# Mutational analysis of a minibinder against an AhpD-family protein

The target surface covered by the binder combines several helices with loops near both ends of the chain, and its hydrophobic side chains lie among histidines and charged groups. It belongs to an alkylhydroperoxidase-like protein of the AhpD family from Pseudomonadota. The binder is a helical miniprotein of 89 residues.

Target sequence: MIKRLNFMAHRSSGIDGLVAVEGWIAKSFDPKLLELVKVRVSQMNGCAHCLHMHRHDALKLGETDDRLLLLNAWPESQLFTTRERAALAWAEALTQIAKSHAPDDVYEEAHANFSDDEFVALSIGVAMINAWNRLAIGFRLQHPADHKRVAA

Starting binder sequence: GRTMSEVLALAFGAVDGNADAKRAIARALEDHDSFNIMMAYQAVEGVEERRPDAMRNPAARRAVDELFEMVDRAWDEMEEEDERRVRRR

The two are predicted to dock like this:
Amino acid sequence: MIKRLNFMAHRSSGIDGLVAVEGWIAKSFDPKLLELVKVRVSQMNGCAHCLHMHRHDALKLGETDDRLLLLNAWPESQLFTTRERAALAWAEALTQIAKSHAPDDVYEEAHANFSDDEFVALSIGVAMINAWNRLAIGFRLQHPADHKRVAA
Amino acid sequence: GRTMSEVLALAFGAVDGNADAKRAIARALEDHDSFNIMMAYQAVEGVEERRPDAMRNPAARRAVDELFEMVDRAWDEMEEEDERRVRRR
């Protein structure tokens, strides 16, 4: 695996913009449900860095490892409420947008479970976790939990 | 020992000349959430990679090493805490 650019140390004004949107999302949507969605999207994209971060944040907000373990199989599990299932289906459709084209039935189920403002905030949150996943994966961002610090 | 705020403040001084890294550390100083701390950690790692000569300054080297050690320890503690949360449920 080749060493890739550490994007966090470059063009921080662009990163500041993404962080500002994160701050807005944090005030605009249910934080526990949002962390659940972020974990699911990070599973789908295979982002180890984001999984480390968002598993911790989800557990801190009261999620359980059982729910997070079964999240990959949420359609077959009774652990997720109608509202949670609507958010997860929408997040999956948006994550695979080029393939799914966000079909009407998934849209209608999400809209039935979230107010207009909540639905827009959820959708922006899904877009943002996908953006972070793409940056972290594309530049091979390492999480401290996944590597040893070598003495300098 | 030092607190996270004290370690971040020392790291802020250690990366003089890198505005991107200083902004990341400043955000972590304002709000110590895991995301901001990780952004600061990653930004300092980037300075270390680009300017290894700056890390020859002993004060800068110590500040960066303390930040990395503190974040690594904090993450280990978070994992232990998460394990305890899981057992309670």

All structures and outcomes described here are computed, and none has been measured. Each round mutates the parent sequence, meaning the best binder so far, and is compared with it.

## 1. S34→I

S34→I replaces a small polar residue in binder helix 3 with a branched hydrophobic one. The starting design has no reliable placement on the target, so S34 has no assignable contacts. The mutation is disfavored by the calculation. The variant also lacks a defined binding mode, leaving the decline unexplained.

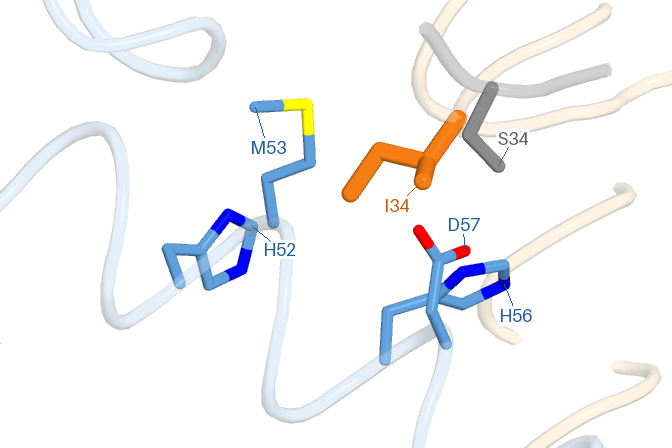
S34→I is shown with the old side chain in gray, the new one in orange, and target H52, M53, H56 and D57 in blue. The close-ups each come from a single predicted structure, whose polar contacts are dashed; the discussion ignores those that don't recur across predictions.

## 2. Y41→F, F68→Y, V86→A

Y41→F removes a hydroxyl from helix 3, while in helix 5 F68→Y adds one and V86→A shortens a side chain. None of the original residues has known partners. The variant comes out behind in the prediction, and its position on the target remains uncertain.

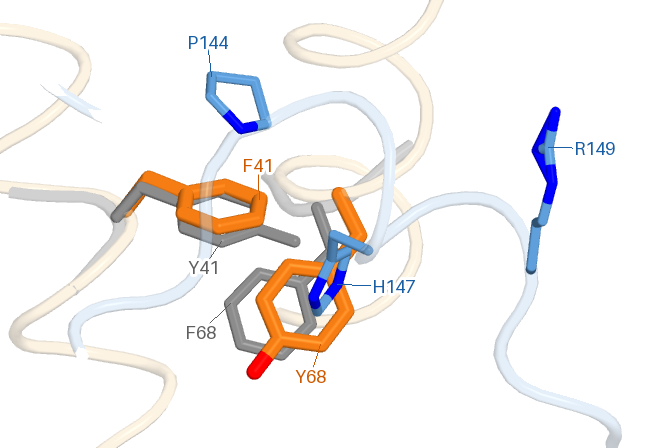
Y41→F and F68→Y are shown with target P144, H147 and R149.

## 3. R27→E, M38→F, W75→Y

In the same unplaced parent sequence, R27→E reverses a charge in helix 2, M38→F adds a ring to helix 3, and W75→Y puts a smaller aromatic in helix 5. The prediction is essentially unchanged. No dependable complex emerges, and the mutations are not kept.

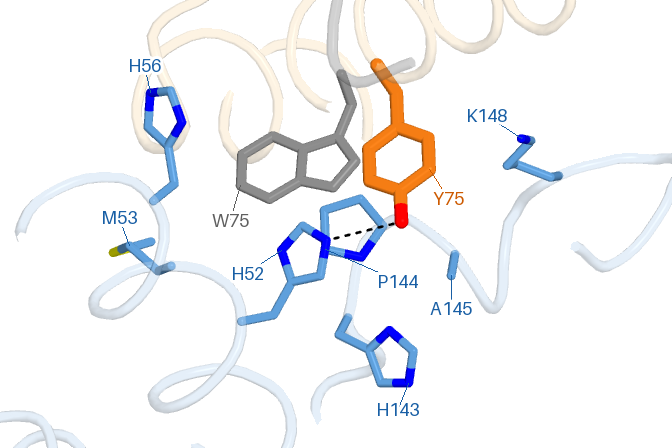
W75→Y is shown with target H52, M53, H56, H143, P144, A145 and K148.

## 4. A19→I, F68→Y, D82→N

A19→I enlarges a helix 2 residue, while F68→Y and the charge-removing D82→N alter helix 5. The old contacts are again undefined. The combination is predicted to impair binding, with no trustworthy structure to suggest why.

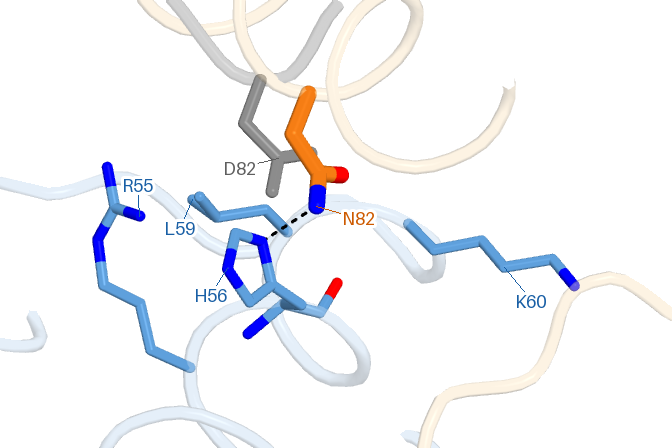
D82→N is shown with target R55, H56, L59 and K60.

## 5. F35→W, F68→M, D82→H

F35→W enlarges an aromatic residue in helix 3, accompanied by F68→M and D82→H in helix 5, all at sites without established partners. The variant is expected to be a weaker binder. Its docking is unresolved, and the three effects cannot be separated.

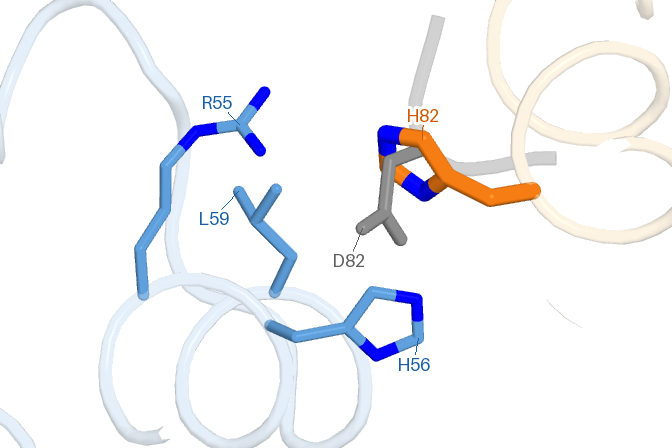
D82→H is shown with target R55, H56 and L59.

## 6. V86→R

V86→R puts a long, positive side chain near the end of helix 5, where the valine's contacts are unknown. The calculation disfavors it. The binder still finds no convincing orientation, and the starting design remains the parent sequence.

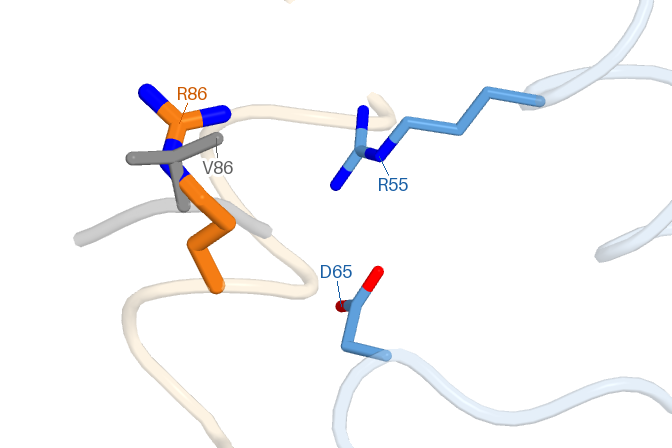
V86→R is shown with target R55 and D65, with the old binder superimposed on the new pose.

## 7. D20→E, Q42→M, W75→Y

D20→E lengthens an acid in helix 2, Q42→M replaces an amide with a hydrophobic thioether in helix 3, and W75→Y recurs in helix 5. The original residues have no defined contacts. The variant comes out far ahead in the prediction and becomes the parent sequence.

The binder now adopts a defined position. M42 lies against target N6, M8 and L141 and forms a backbone hydrogen bond to N6. Y75 hydrogen-bonds to target H52 and rests against it, P144, A145 and K148, whereas E20 makes no persistent contact. Methionine plausibly suits the nonpolar M8 and L141 better than glutamine does, although this round isolates no single mutation.

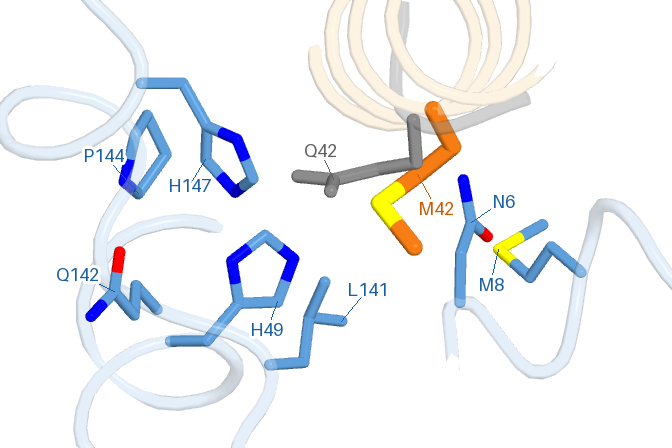
Q42→M is shown with target N6, M8, H49, L141, Q142, P144 and H147.

## 8. D82→Y, R85→W, V86→R

D82→Y, R85→W and V86→R remodel the end of helix 5. In the parent sequence, D82 hydrogen-bonds to target H56 and touches L59, R85 lies along target L59 and K60, and V86 grazes target R55, L59 and D65. The set is predicted to impair binding severely. The defined placement disappears, perhaps because bulky aromatics fit this largely polar edge poorly, though V86→R was also disfavored alone.

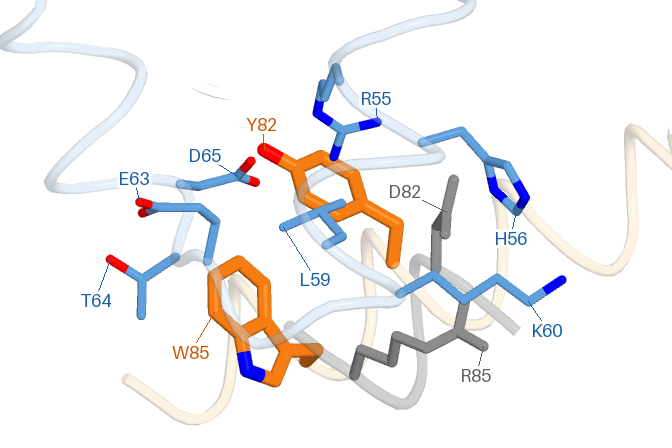
D82→Y and R85→W are overlaid on the earlier design's pose, with target residues including R55, H56, L59, K60 and D65.

## 9. D76→E

D76→E adds a methylene to a helix 5 residue that forms a salt bridge with target K148. The modelled interface improves, and the mutation is carried forward.

E76 keeps the bridge. Elsewhere, binder E45 gains a salt bridge with target K3, and binder E49 a hydrogen bond to the backbone of target N6. Binder D31 and H32 lose backbone hydrogen bonds to target K60 and H56, respectively, and binder S34 leaves target M53. The longer acid may let the binder shift toward the target's N-terminal loop while still reaching K148.

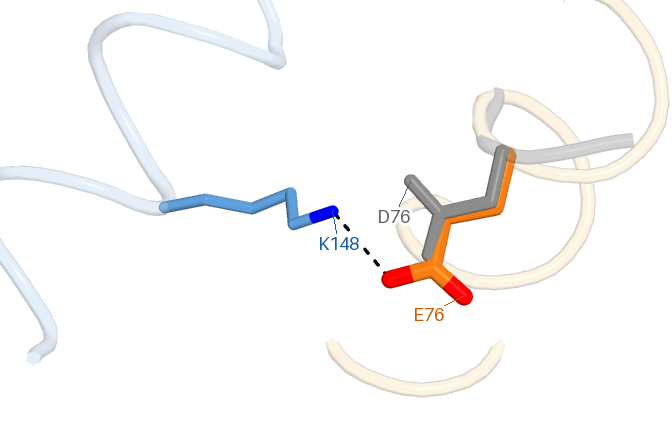
D76→E is shown with target K148.

## 10. Y75→W

Y75→W restores the original helix 5 residue where tyrosine now touches target H143, P144 and A145. The two designs are about level in the prediction, so Y75 stays. Tryptophan keeps those partners and adds target H52. Either ring appears adequate, which suggests that W75→Y is not the main source of the gain in round 7.

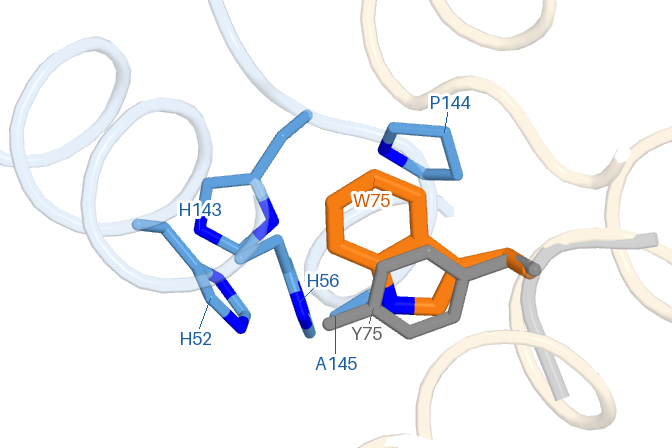
Y75→W is shown with target H52, H56, H143, P144 and A145.

## 11. E20→D, M38→F, D53→E

E20→D in helix 2 and D53→E in helix 4 alter binder residues with no lasting target contact. M38→F replaces a helix 3 methionine that sits against target M8, H49 and M53. The variant is favored by the calculation and becomes the parent sequence.

F38 retains those neighbors and also reaches target L141, while D20 and E53 remain unengaged. Binder S34 loses contact with target H56, as does binder Y41 with target H147. A ring that fills the hydrophobic patch more completely is the likeliest explanation, although the other mutations may contribute.

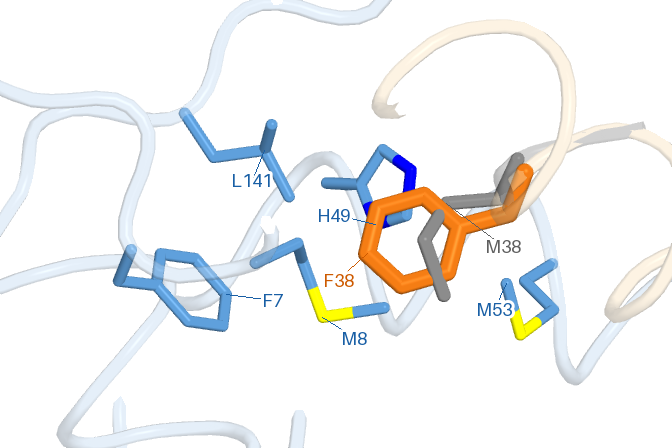
M38→F is shown with target F7, M8, H49, M53 and L141.

## 12. L8→D, F38→I, E79→P

L8→D places a charge in helix 1, where leucine touches target A9. F38→I removes the ring lying against target M8, H49, M53 and L141, and E79→P replaces a helix 5 residue that only brushes target A145. The variant is expected to be a much weaker binder, and it can no longer be placed reliably. An acid at a nonpolar contact, lost aromatic packing and a helix-breaking proline could each be responsible.

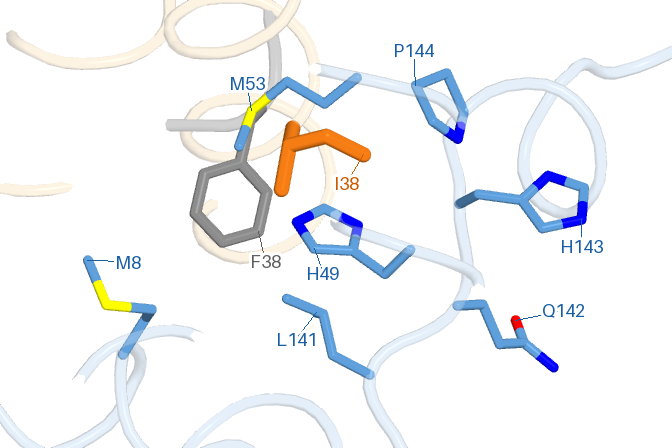
F38→I is shown with target M8, H49, M53, L141, Q142, H143 and P144.

## 13. S5→N

S5→N exchanges a hydroxyl for a larger amide in helix 1. The serine hydrogen-bonds to target S12 and D16, and its backbone also bonds to D16. The modelled interface deteriorates sharply.

N5 holds no stable contact. Binder T3 separates from target D16, and binder M4 from target M8 and I15. New contacts from binder S34, M39 and Y41 to target H56, M8 and H147, respectively, do not compensate. Asparagine probably cannot reproduce serine's compact hydrogen-bond geometry, which loosens the start of helix 1.

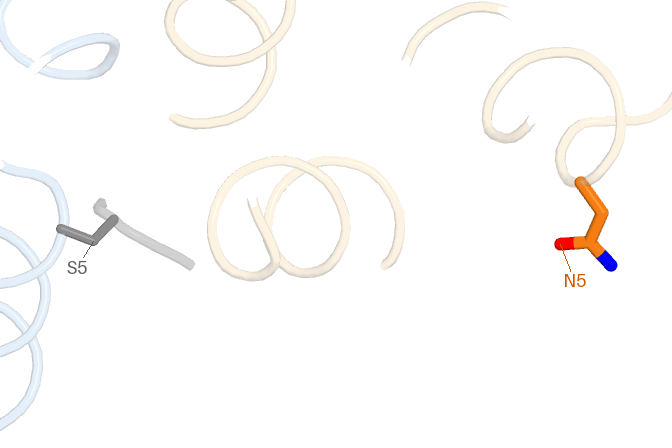
S5→N is shown with the old binder superimposed on the new pose and no target residue near enough to draw.

## 14. M4→E, S5→E, F35→T

M4→E and S5→E introduce acids into helix 1, where M4 touches target M8 and I15, S5 bonds to target S12, and both bond to target D16. F35→T removes a helix 3 ring nestled against target V19, M53 and W132. The calculation strongly disfavors the set and yields no credible binding mode. Repulsion from D16 and loss of hydrophobic packing are both plausible causes.

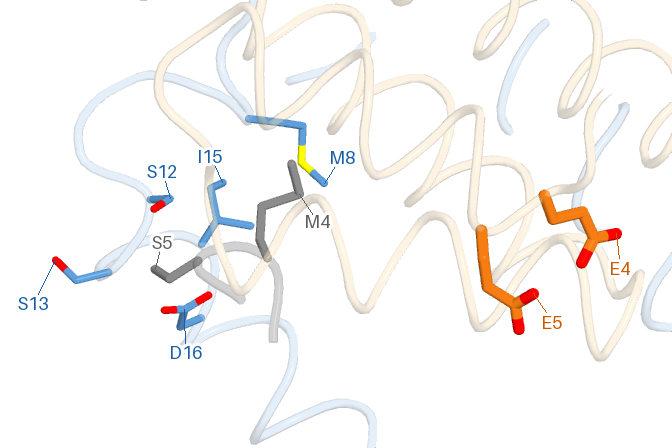
M4→E and S5→E are overlaid on the earlier design's pose, with target M8, S12, S13, I15 and D16.

## 15. F38→I

F38→I now appears alone, at the helix 3 position that contacts target M8, H49, M53 and L141. It comes out behind in the prediction.

I38 keeps target H49 and M53 and picks up P144, but loses M8 and L141. Binder Y41 regains target H147. The shorter, branched side chain apparently cannot span a patch that methionine covers partly and phenylalanine more fully. Because the complex persists, this mutation alone does not account for the collapse in round 12.

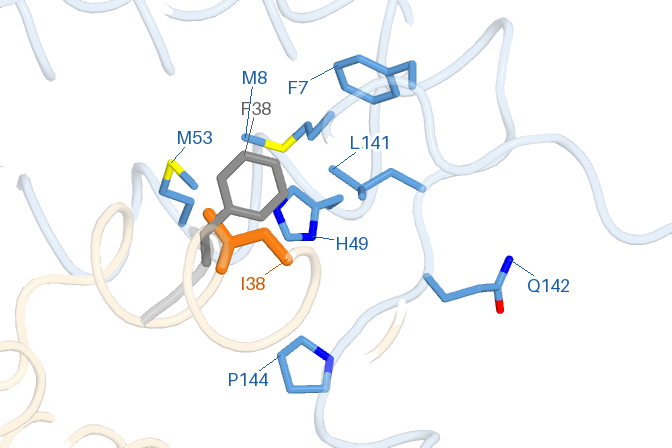
F38→I is shown with target F7, M8, H49, M53, L141, Q142 and P144.

## 16. S5→D, Y41→N, E79→K

S5→D replaces the helix 1 serine bonded to target S12 and D16. Y41→N removes a helix 3 ring resting on target P144, and E79→K reverses a helix 5 charge in marginal contact with target A145. The combination is predicted to impair binding greatly, and no reliable complex remains. An aspartate facing target D16 would fit the poor results of the other S5 replacements, but the accompanying mutations may share responsibility.

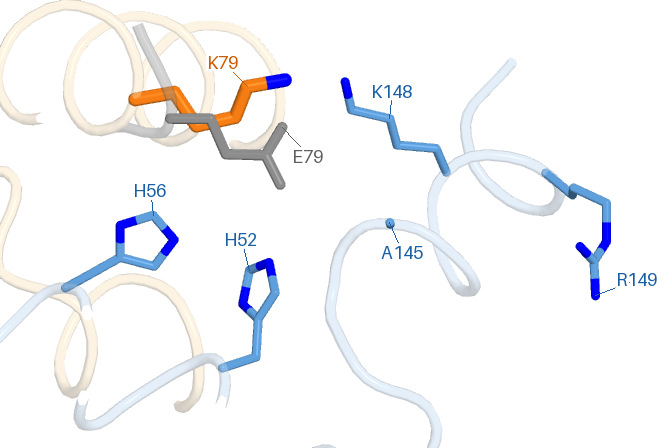
E79→K is shown with target H52, H56, A145, K148 and R149.

## Final design and target preferences

The best design is that of round 11, which is expected to be a far stronger binder than the start and has a confidently modelled interface. It carries M38→F, Q42→M, D53→E, W75→Y and D76→E.

Final binder sequence: GRTMSEVLALAFGAVDGNADAKRAIARALEDHDSFNIFMAYMAVEGVEERRPEAMRNPAARRAVDELFEMVDRAYEEMEEEDERRVRRR

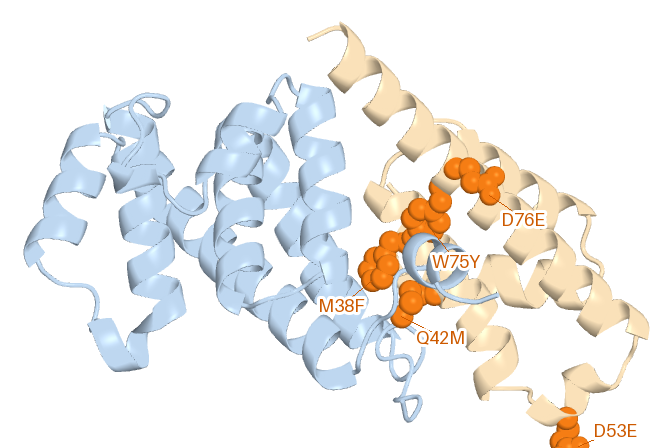
The final complex is shown with the target in pale blue, the binder in pale orange, and side chains that differ from the start as orange spheres.

The predictions favor a hydrophobic face on binder helix 3. F38 spans target M8, H49, M53 and L141, flanked by F35 against target V19, M53 and W132 and by M42 against target N6, M8 and L141. Of these, only F38 is tested in isolation. Farther along, charged binder residues E45, E49 and R50 engage the target loop between K3 and H10.

On helix 1, the predictions favor serine at position 5 for hydrogen bonding to target S12 and D16, with nonpolar M4 and L8 alongside. On helix 5, they accept tyrosine or tryptophan at 75 and prefer glutamate to aspartate at 76, although its bridge to target K148 is not among the final contacts. Binder D82 and R85 cover the edge formed by target H56, L59 and K60.

The calculations argue most directly against asparagine at binder position 5 and isoleucine at 38. Combined mutations also caution against acids on the contact face of helix 1, small polar replacements for F35 or Y41, proline within helix 5, and bulky aromatics at 82 and 85.